Side-chain preferences of a minibinder against a GST N-terminal domain-containing protein

The target is a GST N-terminal domain-containing protein from Gammaproteobacteria, and the sequence used may be one domain of it: MQLYLNATSPYARVARVCLYEKQLIERTELCWCDPWATDSELLQITPLSRIPTLVTDDGEVLTESLLIALYLDAQGEGDSLLPHKTYAETLALAGLGHGLTDAAFNVVIGRKHNGHEVDTTVLGSRRLKAIERTLATLDAHPSVLAGNAERTLGAITVAVALCYISFRLPAFDWPNRFPTLQAWHAKVVECESFAMTAFE

Its binding site combines helices, strands and loops, and is engaged by an 85-residue minibinder with this starting sequence: MSLNPENEGNTELTPEEQREFEAFVEKMRELAKEHGFSPLPERSAKILFVFNKGGRLTDEALVRMGREKAKDVEERRAYGLLDDI

On the target, nonpolar Ala195, Met196 and Ala198 lie among acidic Glu190, Glu192 and Glu200, while Arg13, Arg16 and Trp32 extend the site. The binder meets them through its second and third helices and its loops. All structures and changes in binding are computational predictions, untested by experiment. Each mutant is built from the best design so far and compared with it, and only swaps that improve on it are carried forward.

Lys53→Phe, in a binder loop, is expected to leave affinity about the same. The lysine's salt bridge to target Glu190 disappears and phenylalanine finds no lasting partner, suggesting that the bridge is dispensable.

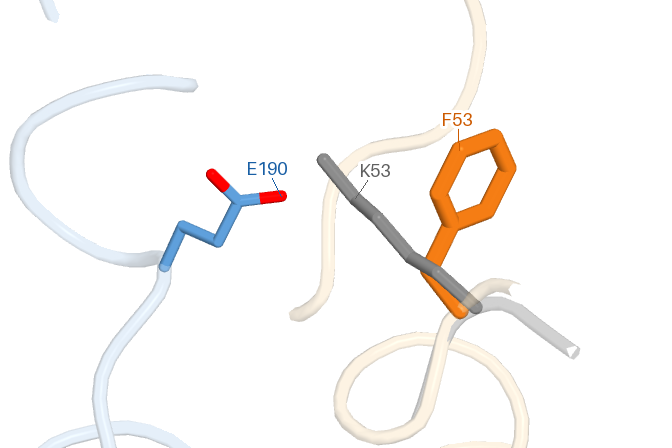
Lys53→Phe beside target Glu190, with the old side chain gray, the new one orange and target residues blue. The close-ups each come from a single predicted structure, whose polar contacts are dashed; the text counts only contacts that most of the models share.

Together, Met1→Thr and Ile47→Trp are expected to reduce affinity. Terminal position 1 makes no stable target contact in either form. In the second helix, Ile47 rests against target Ala195, Ala198 and Glu200, whereas tryptophan keeps only Ala198, perhaps because its ring is too bulky.

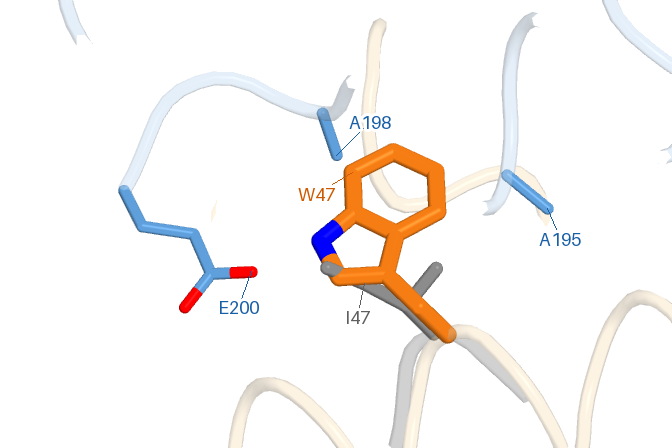
Ile47→Trp with target Ala195, Ala198 and Glu200.

Glu6→Ala with Phe51→His is expected to enhance affinity, and both swaps are kept. Loop residue 6 gives up its contacts, including a salt bridge to target Arg13, and settles against target Trp174, while binder Glu8 takes over the bridge. In the second helix, His51 adds a hydrogen bond to the backbone of target Val189, which a phenylalanine ring cannot make. Either swap could be responsible.

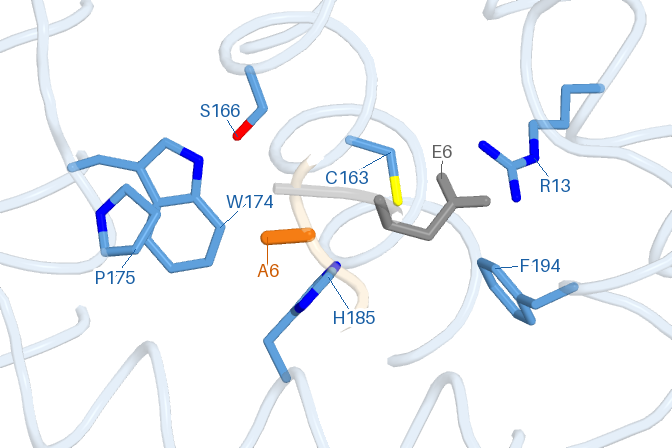
Glu6→Ala among target Arg13, Cys163, Trp174 and His185.

In the third helix, Glu75→Ala is expected to enhance affinity and is carried forward. Glutamate hydrogen-bonds to target Trp32, which alanine only grazes, so the contacts do not explain the gain.

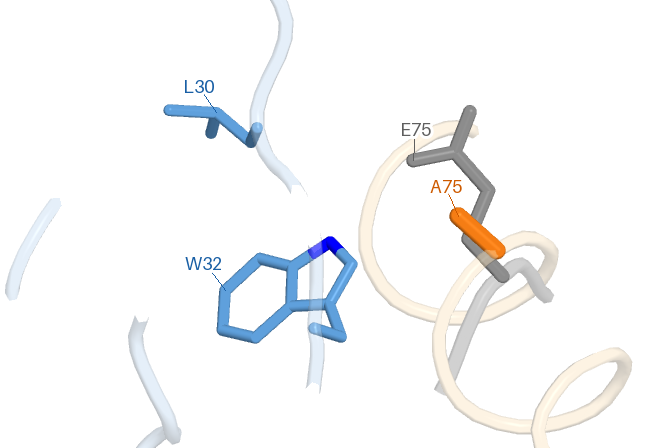
Glu75→Ala near target Leu30 and Trp32.

A mutant combining Asn4→Asp and His51→Phe is expected to reduce affinity. Loop residue 4 trades contact with target Pro175 for a hydrogen bond to Gln182. Phenylalanine touches target Cys191 and Glu192 as well as the histidine's partner Ala195. Histidine may suit the position better despite that wider contact, although the accompanying swap clouds the comparison.

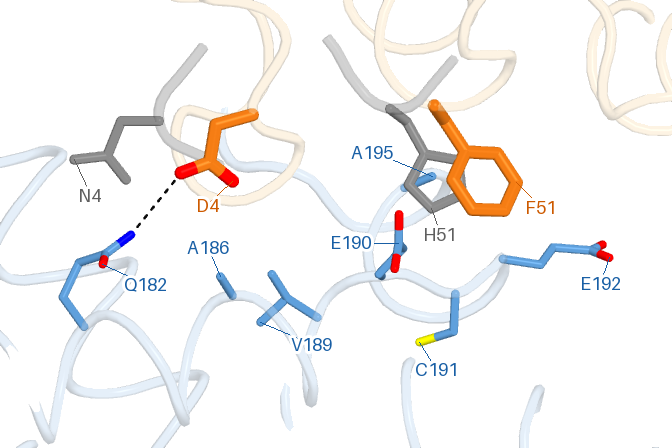
Asn4→Asp and His51→Phe with target Gln182, Cys191, Glu192 and Ala195.

The loop swap Glu8→Tyr is expected to reduce affinity. Tyrosine reaches target Ala195 and hydrogen-bonds to the Val189 backbone, but abandons Ala198 and the salt bridge to Arg13. The charge pair is probably worth more than its replacements.

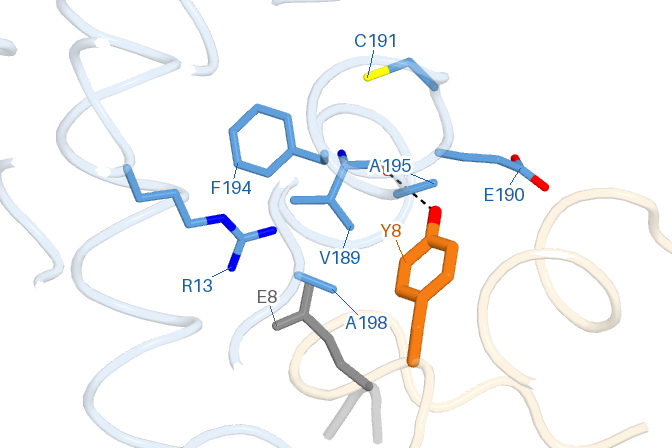
Glu8→Tyr with target Arg13, Val189, Ala195 and Ala198.

Pairing Glu8→Tyr with Glu68→Leu is expected to reduce affinity greatly, though the mutant cannot be placed reliably and its contacts are unknown. Glu68, in the third helix, touches target Met196 and hydrogen-bonds to Tyr20. Leucine cannot form that bond, which may be why the pair fares worse than Glu8→Tyr alone.

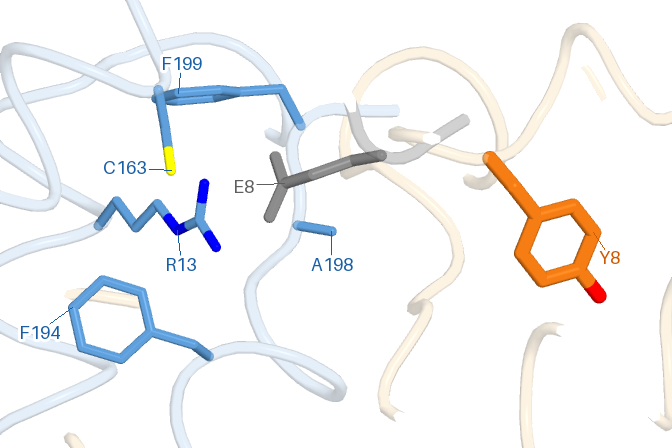
Glu8→Tyr, overlaid on the earlier design's pose, near target Arg13, Cys163 and Ala198.

Ala6→Met and His51→Trp are jointly expected to reduce affinity sharply. Residue 6 leaves target Trp174, and tryptophan spreads across target Glu190, Cys191, Glu192 and Ala195. Binder Pro5 also loses target Ala186 and Val189, hinting that the added bulk displaces the N-terminal loop.

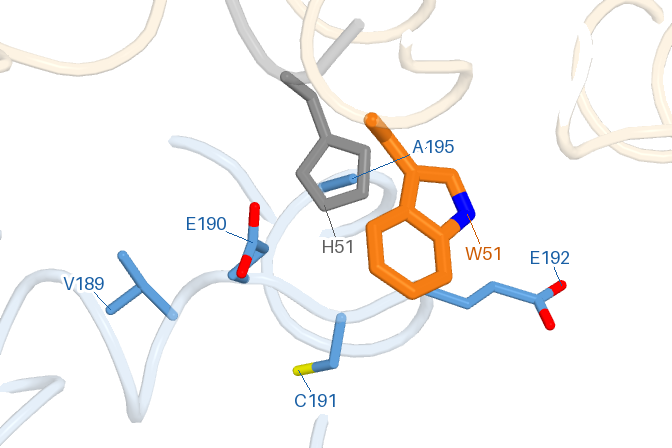
His51→Trp with target Val189, Glu190, Cys191, Glu192 and Ala195.

Lys69→Tyr, in the third helix, is expected to reduce affinity greatly. Both side chains lie against target Met196 and hydrogen-bond to the Ala195 backbone, but only lysine forms a salt bridge with Glu200. The missing positive charge is the likely cause.

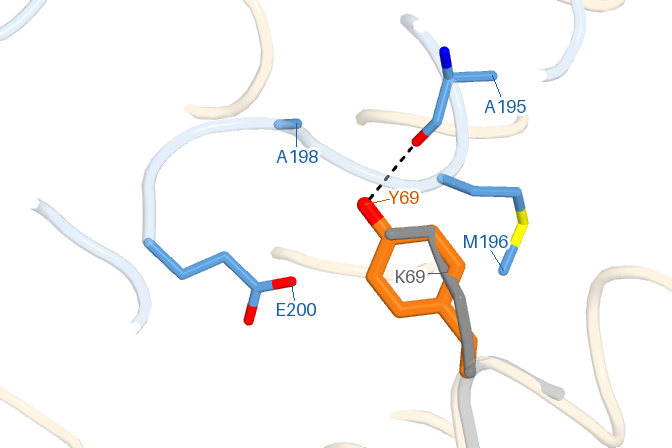
Lys69→Tyr with target Ala195, Met196 and Glu200.

Further along that helix, Tyr79→Lys is expected to enhance affinity, and it joins the best design so far. Tyrosine merely brushes target Trp32, whereas lysine hydrogen-bonds to its backbone and pairs with target Glu41. A flexible, positively charged chain seems able to satisfy both partners.

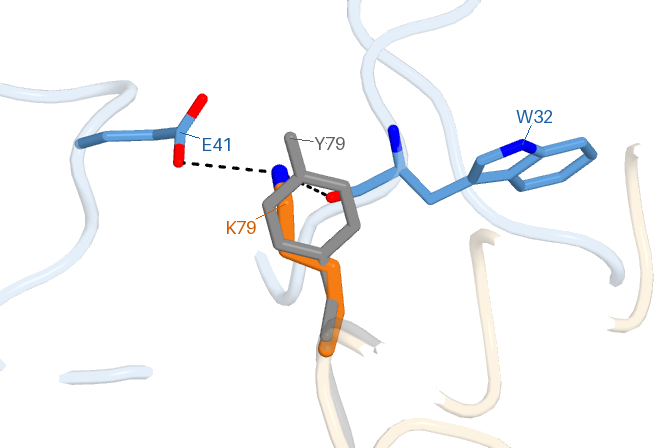
Tyr79→Lys with target Trp32 and Glu41.

With Ala6→Met alone, little change in affinity is expected. Contact shifts from target Trp174 to Pro175 and Gln182. This tolerance points to tryptophan as the main liability in the earlier pairing with His51→Trp, although the background now includes Lys79.

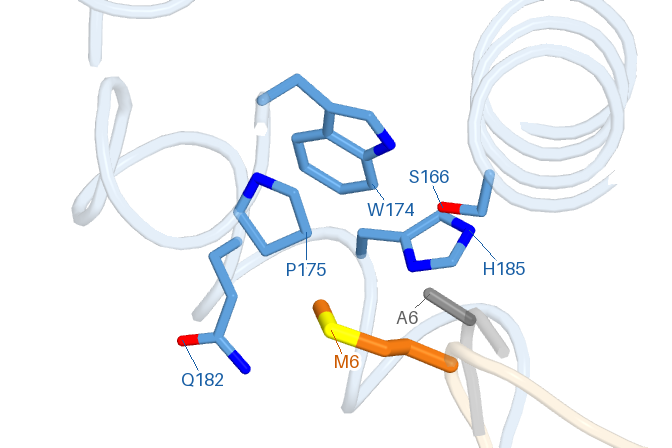
Ala6→Met with target Trp174, Pro175 and Gln182.

Combining Lys69→Tyr with Lys79→Leu is expected to reduce affinity severely. The salt bridges to target Glu200 and Glu41 both vanish, and leucine touches Trp32 without bonding to its backbone. Binder Ser44 also loses its hydrogen bond to Glu200. Because Lys69→Tyr is already very costly alone, leucine's share is uncertain.

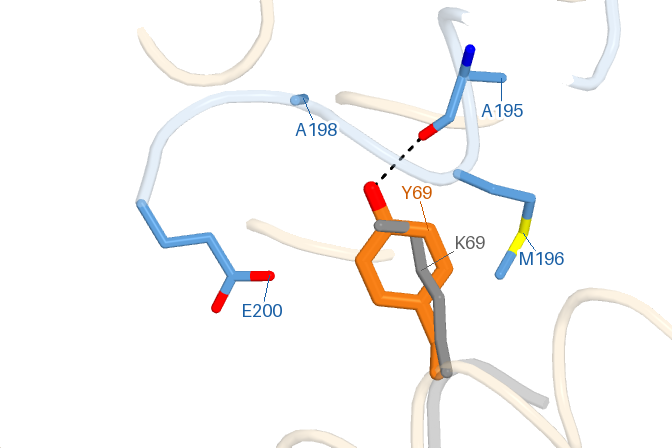
Lys69→Tyr in the double mutant, with target Ala195, Met196 and Glu200.

Arg64→Tyr, in the third helix, is expected to preserve affinity. Tyrosine leans against target Glu192 instead of forming a salt bridge. Binder Glu68 loses its bond to target Tyr20 but also escapes the like charge of Glu192, so the effects may cancel.

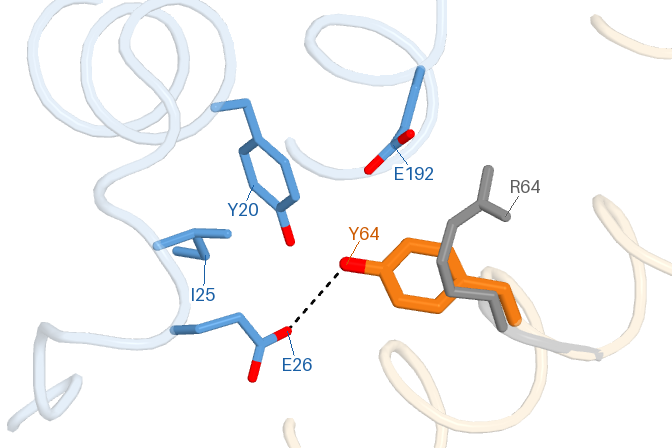
Arg64→Tyr with target Tyr20, Glu26 and Glu192.

His51→Met with Lys53→Leu is expected to reduce affinity. Methionine touches target Glu190, Cys191 and Ala195, but lacks histidine's contact with Phe194 and its bond to the Val189 backbone. Residue 53 hardly meets the target in either form and earlier tolerates phenylalanine, making the loss of histidine the likelier cause.

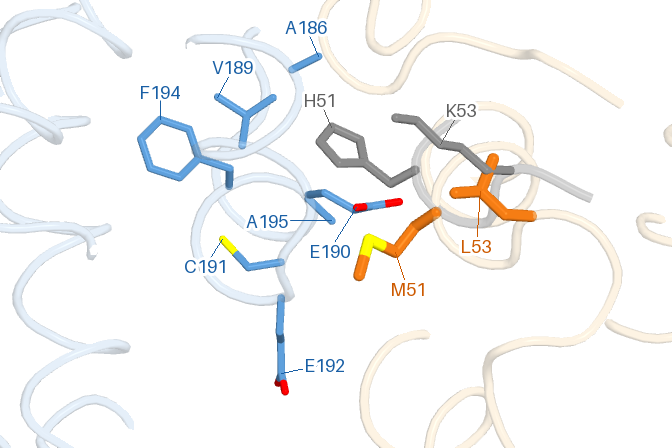
His51→Met and Lys53→Leu with target Val189, Glu190, Phe194 and Ala195.

The third-helix swap Met65→Lys is expected to reduce affinity greatly. Methionine nestles against target Glu192 and Met196; lysine keeps the latter contact and forms a salt bridge with the former. These contacts alone do not explain the loss, but stripping water from a partly buried charge may cost more than the bridge repays.

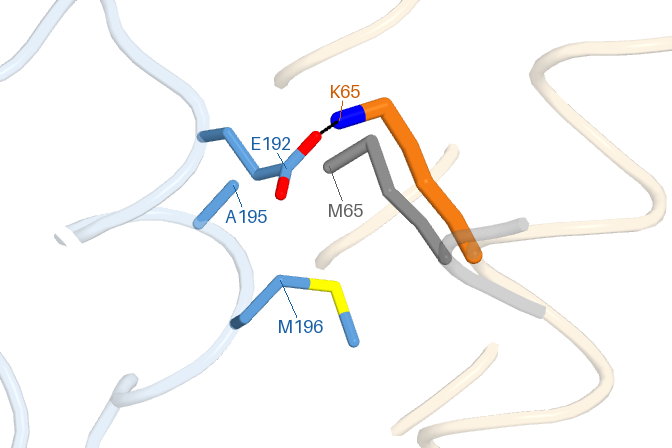
Met65→Lys with target Glu192, Ala195 and Met196.

Affinity is expected to hold steady with Ala6→Ser. Serine stays against target Trp174 and hydrogen-bonds to His185, while binder Asn4 and Asn7 bond to target Gln182 and Ser166, respectively. Such loop bonds may simply replace bonds to water.

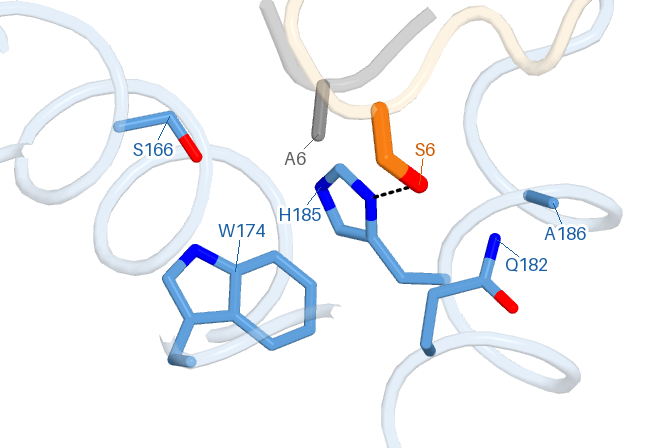
Ala6→Ser with target Ser166, Trp174, Gln182 and His185.

In the second helix, Leu48→Trp is expected to reduce affinity. Leucine scarcely reaches target Ala195, while tryptophan bonds to its backbone and also touches Met196. However, binder Arg43 and Ile47 lose packing against target Glu200, and binder Glu8 leaves target Ala198, suggesting that the large ring unsettles the surrounding fit.

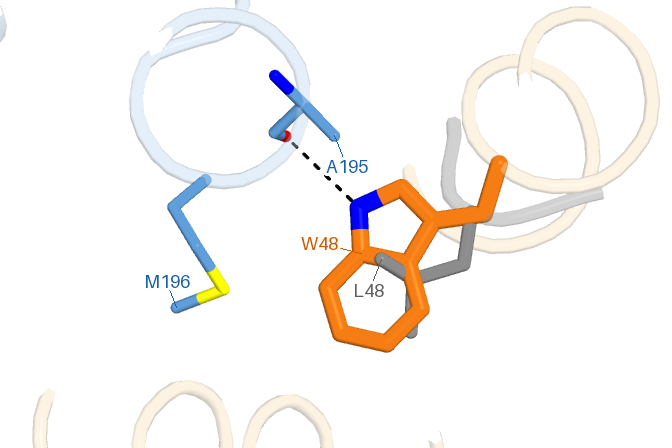
Leu48→Trp with target Ala195 and Met196.

Arg43→Val together with Met65→His is expected to reduce affinity sharply. In the second helix, valine loses arginine's hydrogen bond to the target Phe199 backbone and most of its contact with Glu200. Histidine retains methionine's target partners, Glu192 and Met196, but is more polar and less flexible. Either swap, or both, could account for the loss.

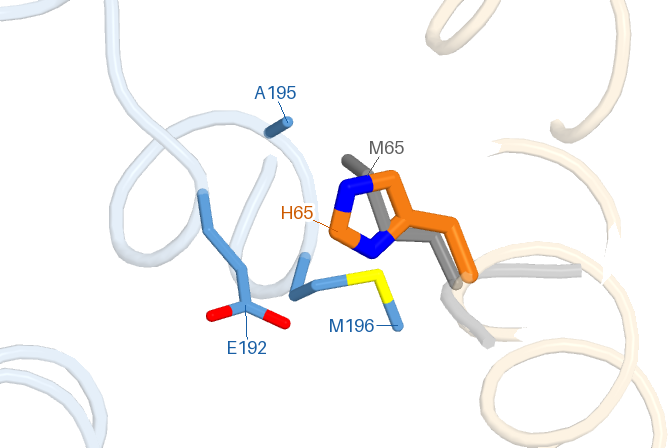
Met65→His with target Glu192, Ala195 and Met196.

The best design overall carries Glu6→Ala, Phe51→His, Glu75→Ala and Tyr79→Lys. Together they are expected to enhance affinity greatly over the start, and the interface is predicted with confidence. Its sequence is: MSLNPANEGNTELTPEEQREFEAFVEKMRELAKEHGFSPLPERSAKILFVHNKGGRLTDEALVRMGREKAKDVEARRAKGLLDDI

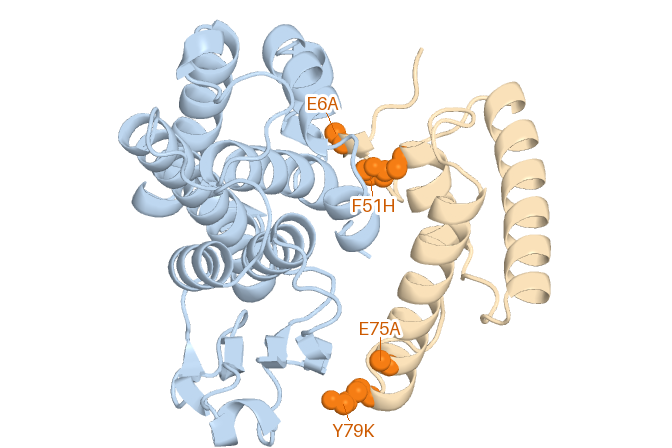
The final complex, with the target pale blue, the binder pale orange and the side chains that differ from the start as orange spheres.

Against this target, the predictions favor a flexible nonpolar side chain, binder Met65, against target Met196, along with well-placed charges: binder Lys69 at target Glu200, binder Lys79 at target Glu41 and binder Glu8 at target Arg13. Evidence from paired swaps, which is less certain, supports binder Ile47 for compact packing, and His51 and Arg43 for hydrogen bonds to the target backbone. Alanine is preferred to glutamate at binder position 75, while position 6 accepts alanine, serine or methionine, and positions 53 and 64 can give up their salt bridges. The predictions disfavor tryptophan at binder position 48, and probably at 47 and 51, as well as lysine at 65 and tyrosine in place of the charges at 8 and 69.